Q: How does an antibody grip a surface where arginines and lysines lie among exposed leucines and a few acids? That is the problem at this site on a SmpA / OmlA family protein from Sphingomonadales.

Target: MIRKLAIFAMLPAVAGCASTIPPPAPALPTAAQSALNDVAGLDLVMGKTARQLVRLFGNPRADVSEPPARKLQFSSGACILDAYLYPSPNGGENRVTHIDTRRSDGAVVDRVSCVNALRTR

Starting Fv: VH: EVQLVQSGAEVKKPGESLKISCKGSGYTFTNEFIGWVRQMPGKGLEWMGDIFLHPSQATYSEKFKVQVTISADKSISTAYLQWSSLKASDTAMYYCAREGDSDYDGSDDGFQYWGQGTLVTVSS VL: DIVMTQTPLSLSVTPGQPASISCRSSQSLVDSDGDIKLHWYLQKPGQSPQLLIYKASNRLSGVPDRFSGSGSGTDFTLKISRVEAEDVGVYYCSQNYGITDTFGQGTKVEIK

Backbone model:
């Protein structure tokens, strides 16, 4: 490794504190790994019908027809989640294909954390 | 091929506890959702509540919210209905029911599949 | 809770004659997708309930075409064009529009 990284990597690093001076960075997660992580963390909401979301989160704060989609908004003290439901390829009810989340103050929030916070409310 | 099999009839005394079961079988249940319906002798159908098997989350009718507990064990595809202290007025037939799935069945809404019922009799 | 009101509560029909059952909800059952969250069930004597009609007008596979459902908003009707002996039982409407489900009181159909 370059002299610069050896200085970073070799020093003092408090190990309990593997976080203080990291070793050479591992390869960044691929787009496929990130997509899998998102799906795995969002399996409670992706593919759900409106009825199923209401069972999970209670009454939506807003329920809006935006053809060909339906948008349901859920909120807690911690975050706001917009779910977008589209027609199913096999027919039947519209299902969630996309969500957006934000904190109640408008800041960015992790989508999985928002889903979990909404279930406790 | 989807089947809901309930536990057998129960004869109990007031004050006793009871837990009855509803086991699903047939197709794989990724969005599985089981409802409980009471029918008192000579009376109509009453929705008591339902439960997702994953994430094991129940919703209750206000009438039954403090009367019963709905729970599930997703590892064996089973939902439960439980009383901590039975009353004579709990004498009824109890059905479990499941919605259809339009990907595999005819309906995508409403309770398409029903268990055979569990008769609970509470008398001294 | 959404109140479901059925009329009549009892119906005695000559075989081969039509029957009509009304169901009224305390609020609209039409969701923002335009789906009508109203379903019809039949409970034959000594049996579990069975789904006949979902979303107001869709006949479940295997249900005879003499059964038809109609209506939107708050007023719904189940019709049997020609009542047969096997149609005897109690008919229920139900809604799953809200957080909780509710059933109508039931309509008992008998053969004269």

A: It has to match the charges while fitting against the nonpolar groups. Every structure and binding outcome here comes from prediction, not measurement. Numbering is sequential along each chain; binder residues carry VH or VL, and the others are the target's.

Q: VH Glu99 forms a salt bridge with Arg51. What does VH p.Glu99Asp do?

A: Predicted binding is about the same, so the start remains the working design. The shorter acid still reaches Arg51, which probably explains the tie.

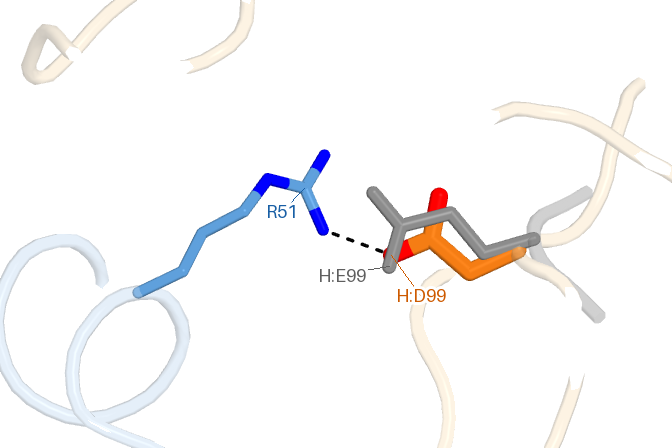
VH p.Glu99Asp beside Arg51, with the old side chain gray, the new one orange and the target's residues blue. Here and below, any dashes link polar atoms that lie close in one sampled model; the description keeps to bonds found in a majority of the models.

Q: VL Ser32 hydrogen-bonds to Asp63 and Arg70, and VL Asp101 pairs with Arg51 and Arg55. What about VL p.Ser32Tyr/p.Asp101Glu?

A: It underperforms in silico. Glutamate keeps both salt bridges, while tyrosine lies against Ala50, Val54, Asp63 and Arg70 without serine's hydrogen bonds. That loss may matter, though neither mutation is isolated.

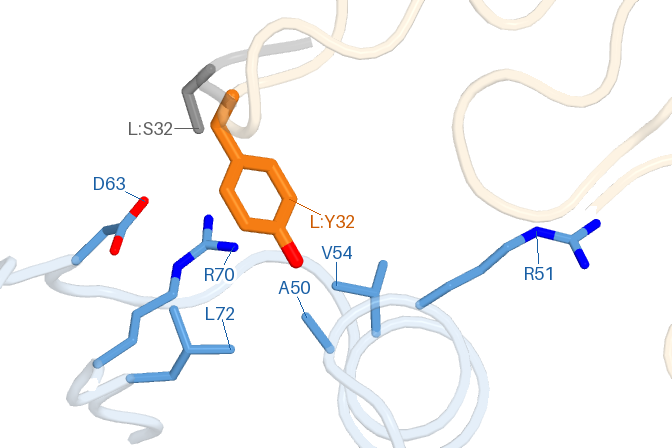
VL p.Ser32Tyr near Ala50, Val54, Asp63 and Arg70, with the old binder overlaid on the new pose.

Q: VH Phe52 contacts Gln52, Arg55 and Leu56. How does VH p.Phe52Tyr/VL p.Asp101Gln fare?

A: It is predicted to bind worse. Tyrosine contacts Lys48 and Leu56, and glutamine only grazes Arg51 and Arg55. Losing the salt bridges is a plausible cause, but tyrosine may contribute.

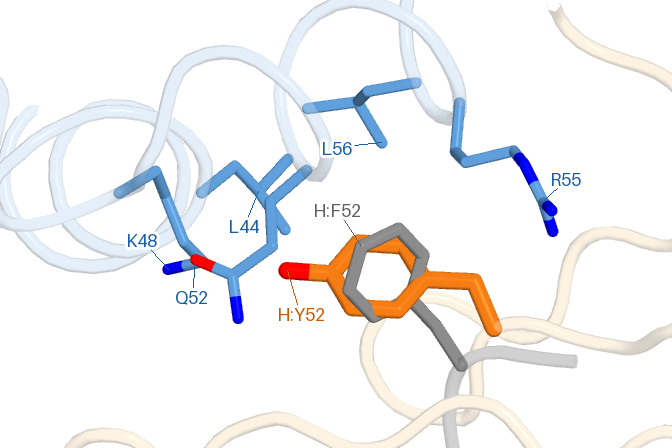
VH p.Phe52Tyr among Lys48, Gln52, Arg55 and Leu56.

Q: VH Asp50 pairs with Arg55, and VL Asn96 rests against Arg51. What comes of VH p.Asp50Glu/VL p.Asn96Asp?

A: The pair is computed to be roughly neutral. The Arg55 bridge survives and VL Asp96 adds one to Arg51, perhaps offset by lost packing elsewhere against Val54 and Arg55.

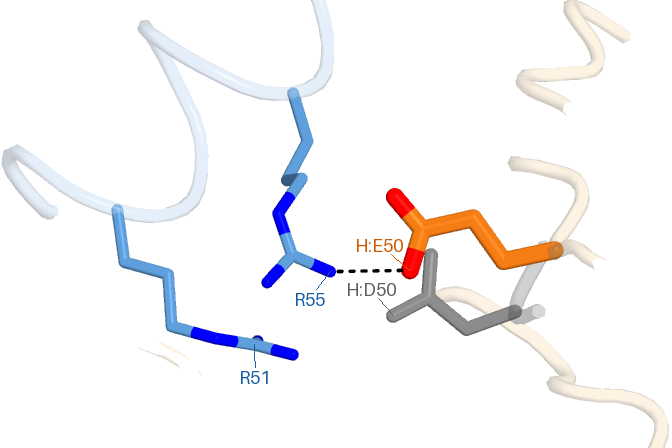
VH p.Asp50Glu beside Arg51 and Arg55.

Q: VH Asp108 hydrogen-bonds to the backbone of Glu93. And VH p.Asp108Glu?

A: The prediction hardly moves. Glutamate finds no lasting partner, but new contacts from VH Ser102 and VH Asp103 to Arg95 may compensate.

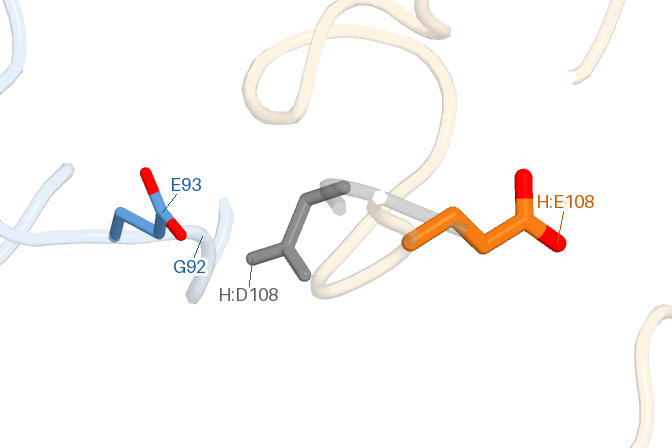
VH p.Asp108Glu near Gly92 and Glu93.

Q: VH Pro55 nestles against Leu44, Leu56 and Arg119, while VL Asp33 bonds with Arg70 and Asn94. What of VH p.Pro55Phe/VL p.Asp33Leu?

A: This design is far less likely to bind, by the model. It has no reliable pose, so new contacts cannot be read. Crowding by phenylalanine, loss of the Arg70 salt bridge, or both could be responsible.

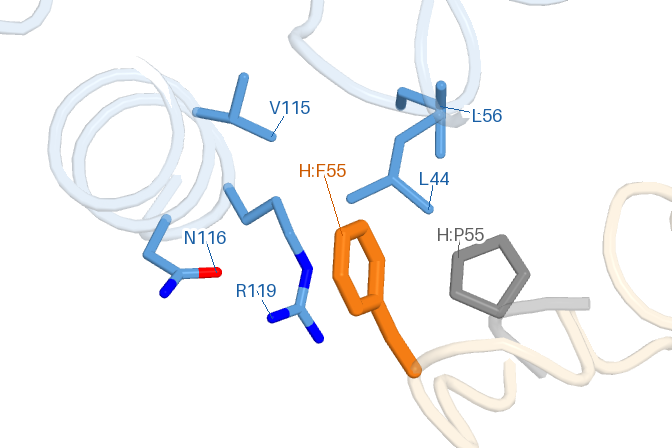
VH p.Pro55Phe with Leu44, Leu56 and Arg119.

Q: VL Asp35 sits near the like charge of Glu93. What if it changes along with that proline, in VH p.Pro55Gln/VL p.Asp35Ala?

A: That is computed to be unfavorable. Alanine makes no stable contact, glutamine keeps Leu44 and Arg119 but loses Leu56, and VH Gln57 loses its Arg119 hydrogen bond. Proline's compact ring may help seat this loop, although the alanine could also matter.

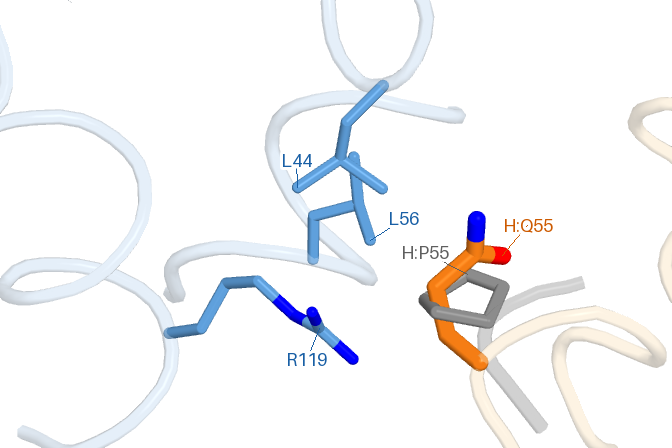
VH p.Pro55Gln beside Leu44, Leu56 and Arg119.

Q: VH Asn31 hydrogen-bonds to Lys48, and VH Gln57 to Arg119 and the backbone of Arg55 and Leu56. What happens with VH p.Asn31Trp/p.Gln57Glu?

A: Predicted binding is worse. VH Trp31 gives up Lys48 and bonds through its backbone to Gln52. Glutamate pairs with Arg119 and touches Leu56, without the backbone bonds. Tryptophan's bulk or the added charge might be the cost.

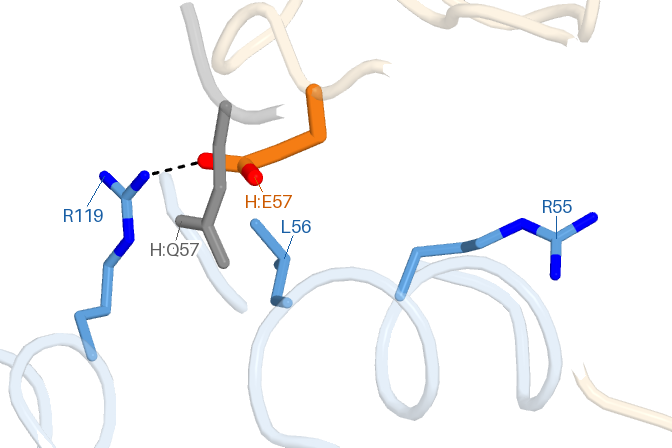
VH p.Gln57Glu near Arg55, Leu56 and Arg119.

Q: VH Gln112 has no lasting target contact, whereas VH Phe52 meets Gln52, Arg55 and Leu56. What about VH p.Phe52Leu/p.Gln112Asp?

A: It outperforms the start in silico and becomes the working design. Leucine keeps Gln52 and Leu56, and VH Asp112 stays out of contact. VH Asp50 gains a bridge to Arg51, and the backbones of VH Asn31 and VH His54 bond to Gln52 and Lys48, respectively. A smaller side chain may let its neighbors settle, but the credit belongs to the pair.

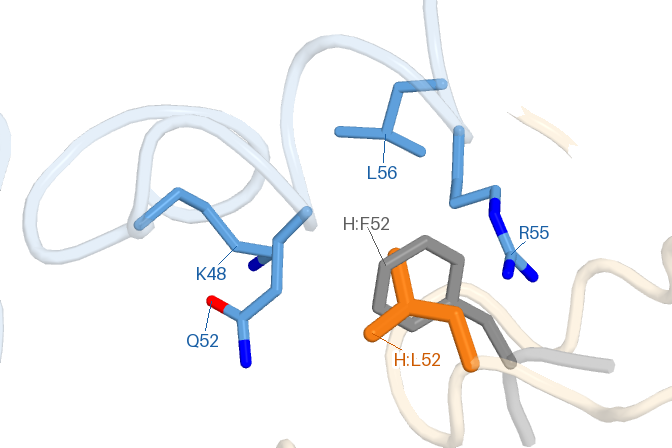
VH p.Phe52Leu among Lys48, Gln52, Arg55 and Leu56.

Q: VL Ser32 now bonds to Ser65 through its backbone, besides Asp63 and Arg70. How does VL p.Ser32Phe compare?

A: It is predicted to bind worse. The ring lies against Asp63, Val64 and Ser65, but the hydrogen bonds vanish. Together with the tyrosine design, this suggests a site suited to a small polar residue.

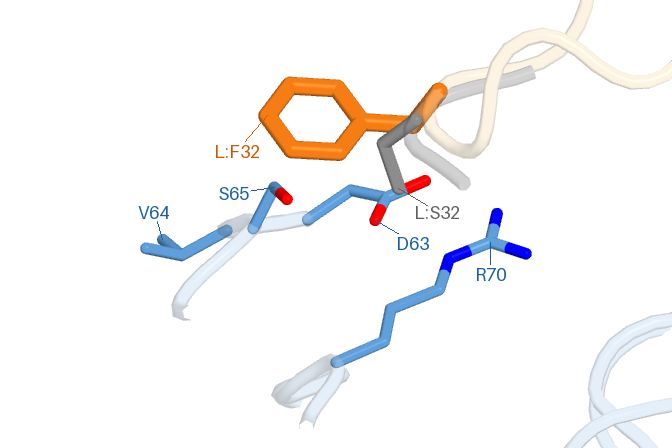
VL p.Ser32Phe beside Asp63, Val64, Ser65 and Arg70.

Q: VH Asp108 now touches Gly92, and VL Asn96 holds Arg51 by packing and a backbone hydrogen bond. And VH p.Asp108His/VL p.Asn96Gln?

A: The model sees little difference. Histidine has no settled contact and glutamine preserves both Arg51 interactions, so apparently nothing essential changes.

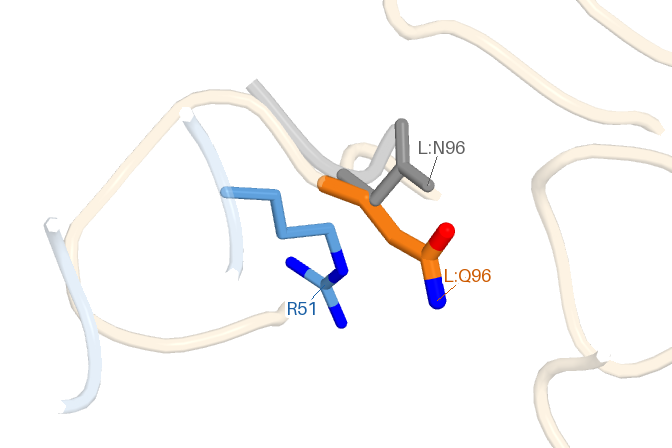
VL p.Asn96Gln beside Arg51.

Q: VH Gln57 touches Leu56 and bonds to Arg119 and the Arg55 backbone. What does VH p.Gln57Met do?

A: It roughly ties in silico. Methionine retains only the Leu56 contact, suggesting that a nonpolar chain can do without those hydrogen bonds.

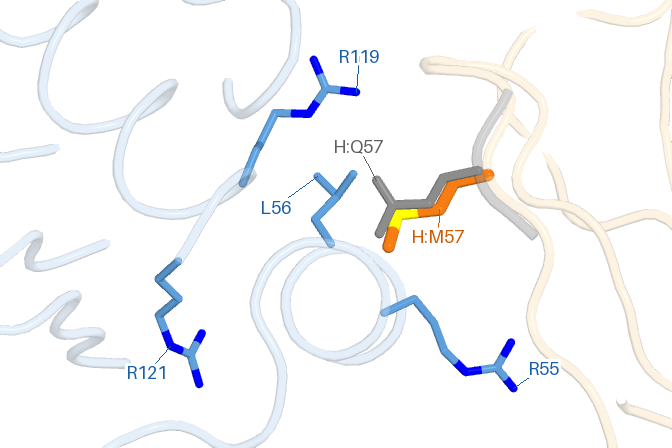
VH p.Gln57Met near Arg55, Leu56 and Arg119.

Q: VH Phe33 lies against Arg51, Gln52 and Arg55, and VL Asp31 pairs with Arg70. What about VH p.Phe33Arg/VL p.Asp31Tyr?

A: Predicted binding is far worse. The new arginine sits close to Arg51 and Arg55, and VH Asp50 loses its Arg51 bridge. Tyrosine contacts Ala50 and Arg70 without a salt bridge. Repulsion and lost charge pairing may both contribute.

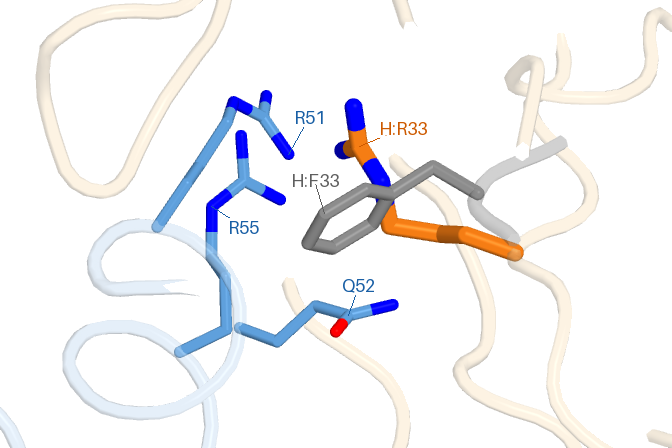
VH p.Phe33Arg beside Arg51, Gln52 and Arg55.

Q: And replacing that same ring through VH p.Phe33Ile?

A: This design is more likely to bind, by the model, and the mutation joins the working design. Isoleucine keeps Gln52 and Arg55 but leaves Arg51. VH Asp50 and VH Leu52 gain packing against Arg55, and the leucine also reaches Lys48. The smaller hydrophobe probably permits a closer fit.

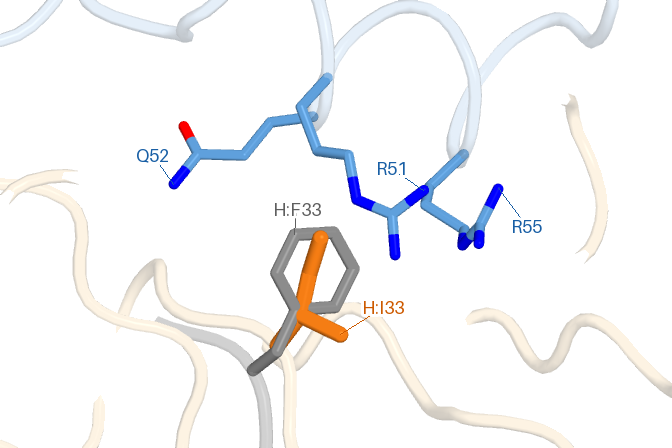
VH p.Phe33Ile beside Arg51, Gln52 and Arg55.

Q: VH Asp108 touches Gly92 near the like-charged Glu93, and VL Val30 has no stable target contact. What of VH p.Asp108Glu/VL p.Val30Leu?

A: It is computed to be about neutral. Glutamate only brushes Glu93 and leucine finds no partner, so both positions seem peripheral.

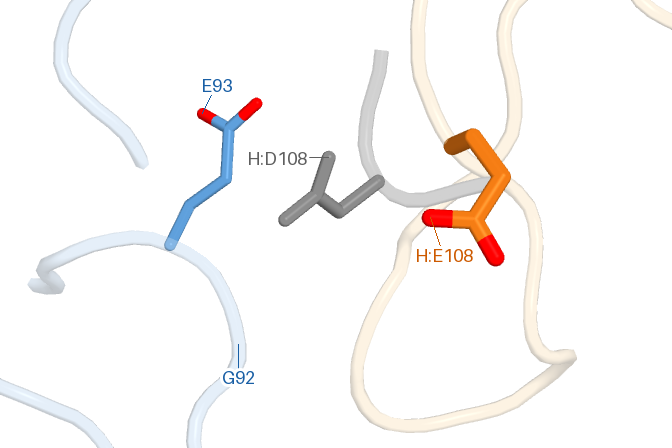
VH p.Asp108Glu with Gly92 and Glu93.

Q: VL Asp31 still pairs with Arg70. How does VH p.Asp108Glu/VL p.Asp31Gln fare?

A: It performs about equally in silico and is not kept. Glutamate again skims Glu93. Glutamine lies against Arg70 and hydrogen-bonds to it, which may substitute for the salt bridge.

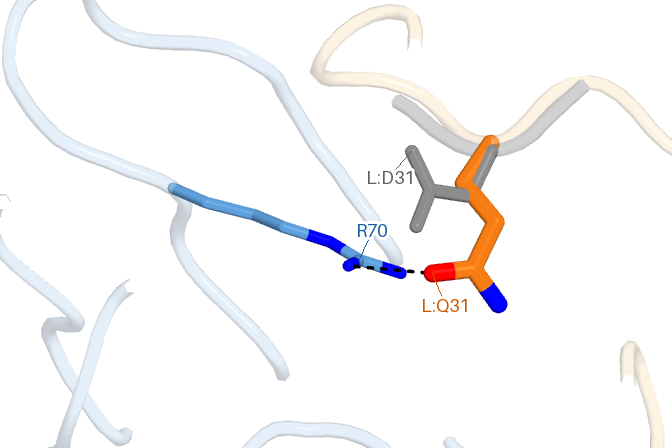
VL p.Asp31Gln beside Arg70.

Q: Which design is best overall?

A: VH p.Phe33Ile/p.Phe52Leu/p.Gln112Asp, with VL unchanged, is predicted to bind far better than the start, with a confidently modelled interface.

Its sequence: VH: EVQLVQSGAEVKKPGESLKISCKGSGYTFTNEIIGWVRQMPGKGLEWMGDILLHPSQATYSEKFKVQVTISADKSISTAYLQWSSLKASDTAMYYCAREGDSDYDGSDDGFDYWGQGTLVTVSS VL: DIVMTQTPLSLSVTPGQPASISCRSSQSLVDSDGDIKLHWYLQKPGQSPQLLIYKASNRLSGVPDRFSGSGSGTDFTLKISRVEAEDVGVYYCSQNYGITDTFGQGTKVEIK

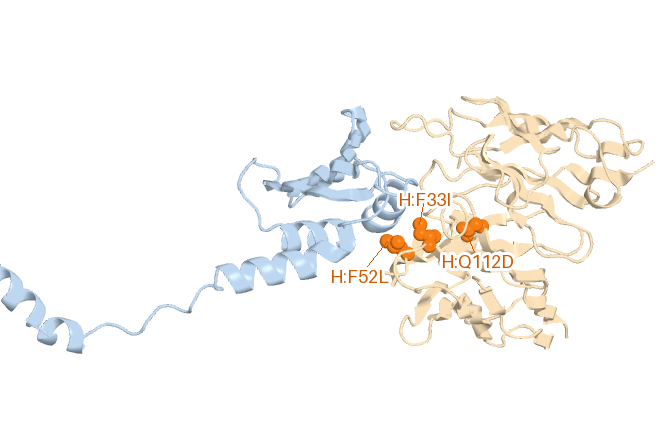
The whole complex, target pale blue and binder pale orange, with side chains that differ from the start as orange spheres.

Q: What does this target want from a binder?

A: The predictions favor acids around Arg51 and Arg55, supplied by VH Asp50, VH Glu99 and VL Asp101. Beside them, they favor medium aliphatic side chains: VH Ile33 and, less certainly, VH Leu52. Compact VH Pro55 covers Leu44 and Leu56, and glutamine or methionine serves at VH position 57. At Arg70, they favor small, polar VL Ser32 between VL Asp33 and a hydrogen-bond acceptor at VL position 31.

They argue against aromatics at VL position 32 and, on evidence from paired mutations only, against positive charge at VH position 33, replacing VH Pro55, or neutralizing VL Asp33 or VL Asp101. Neither another acid at VL position 96 nor the changes at VH Asp108 bring a predicted gain.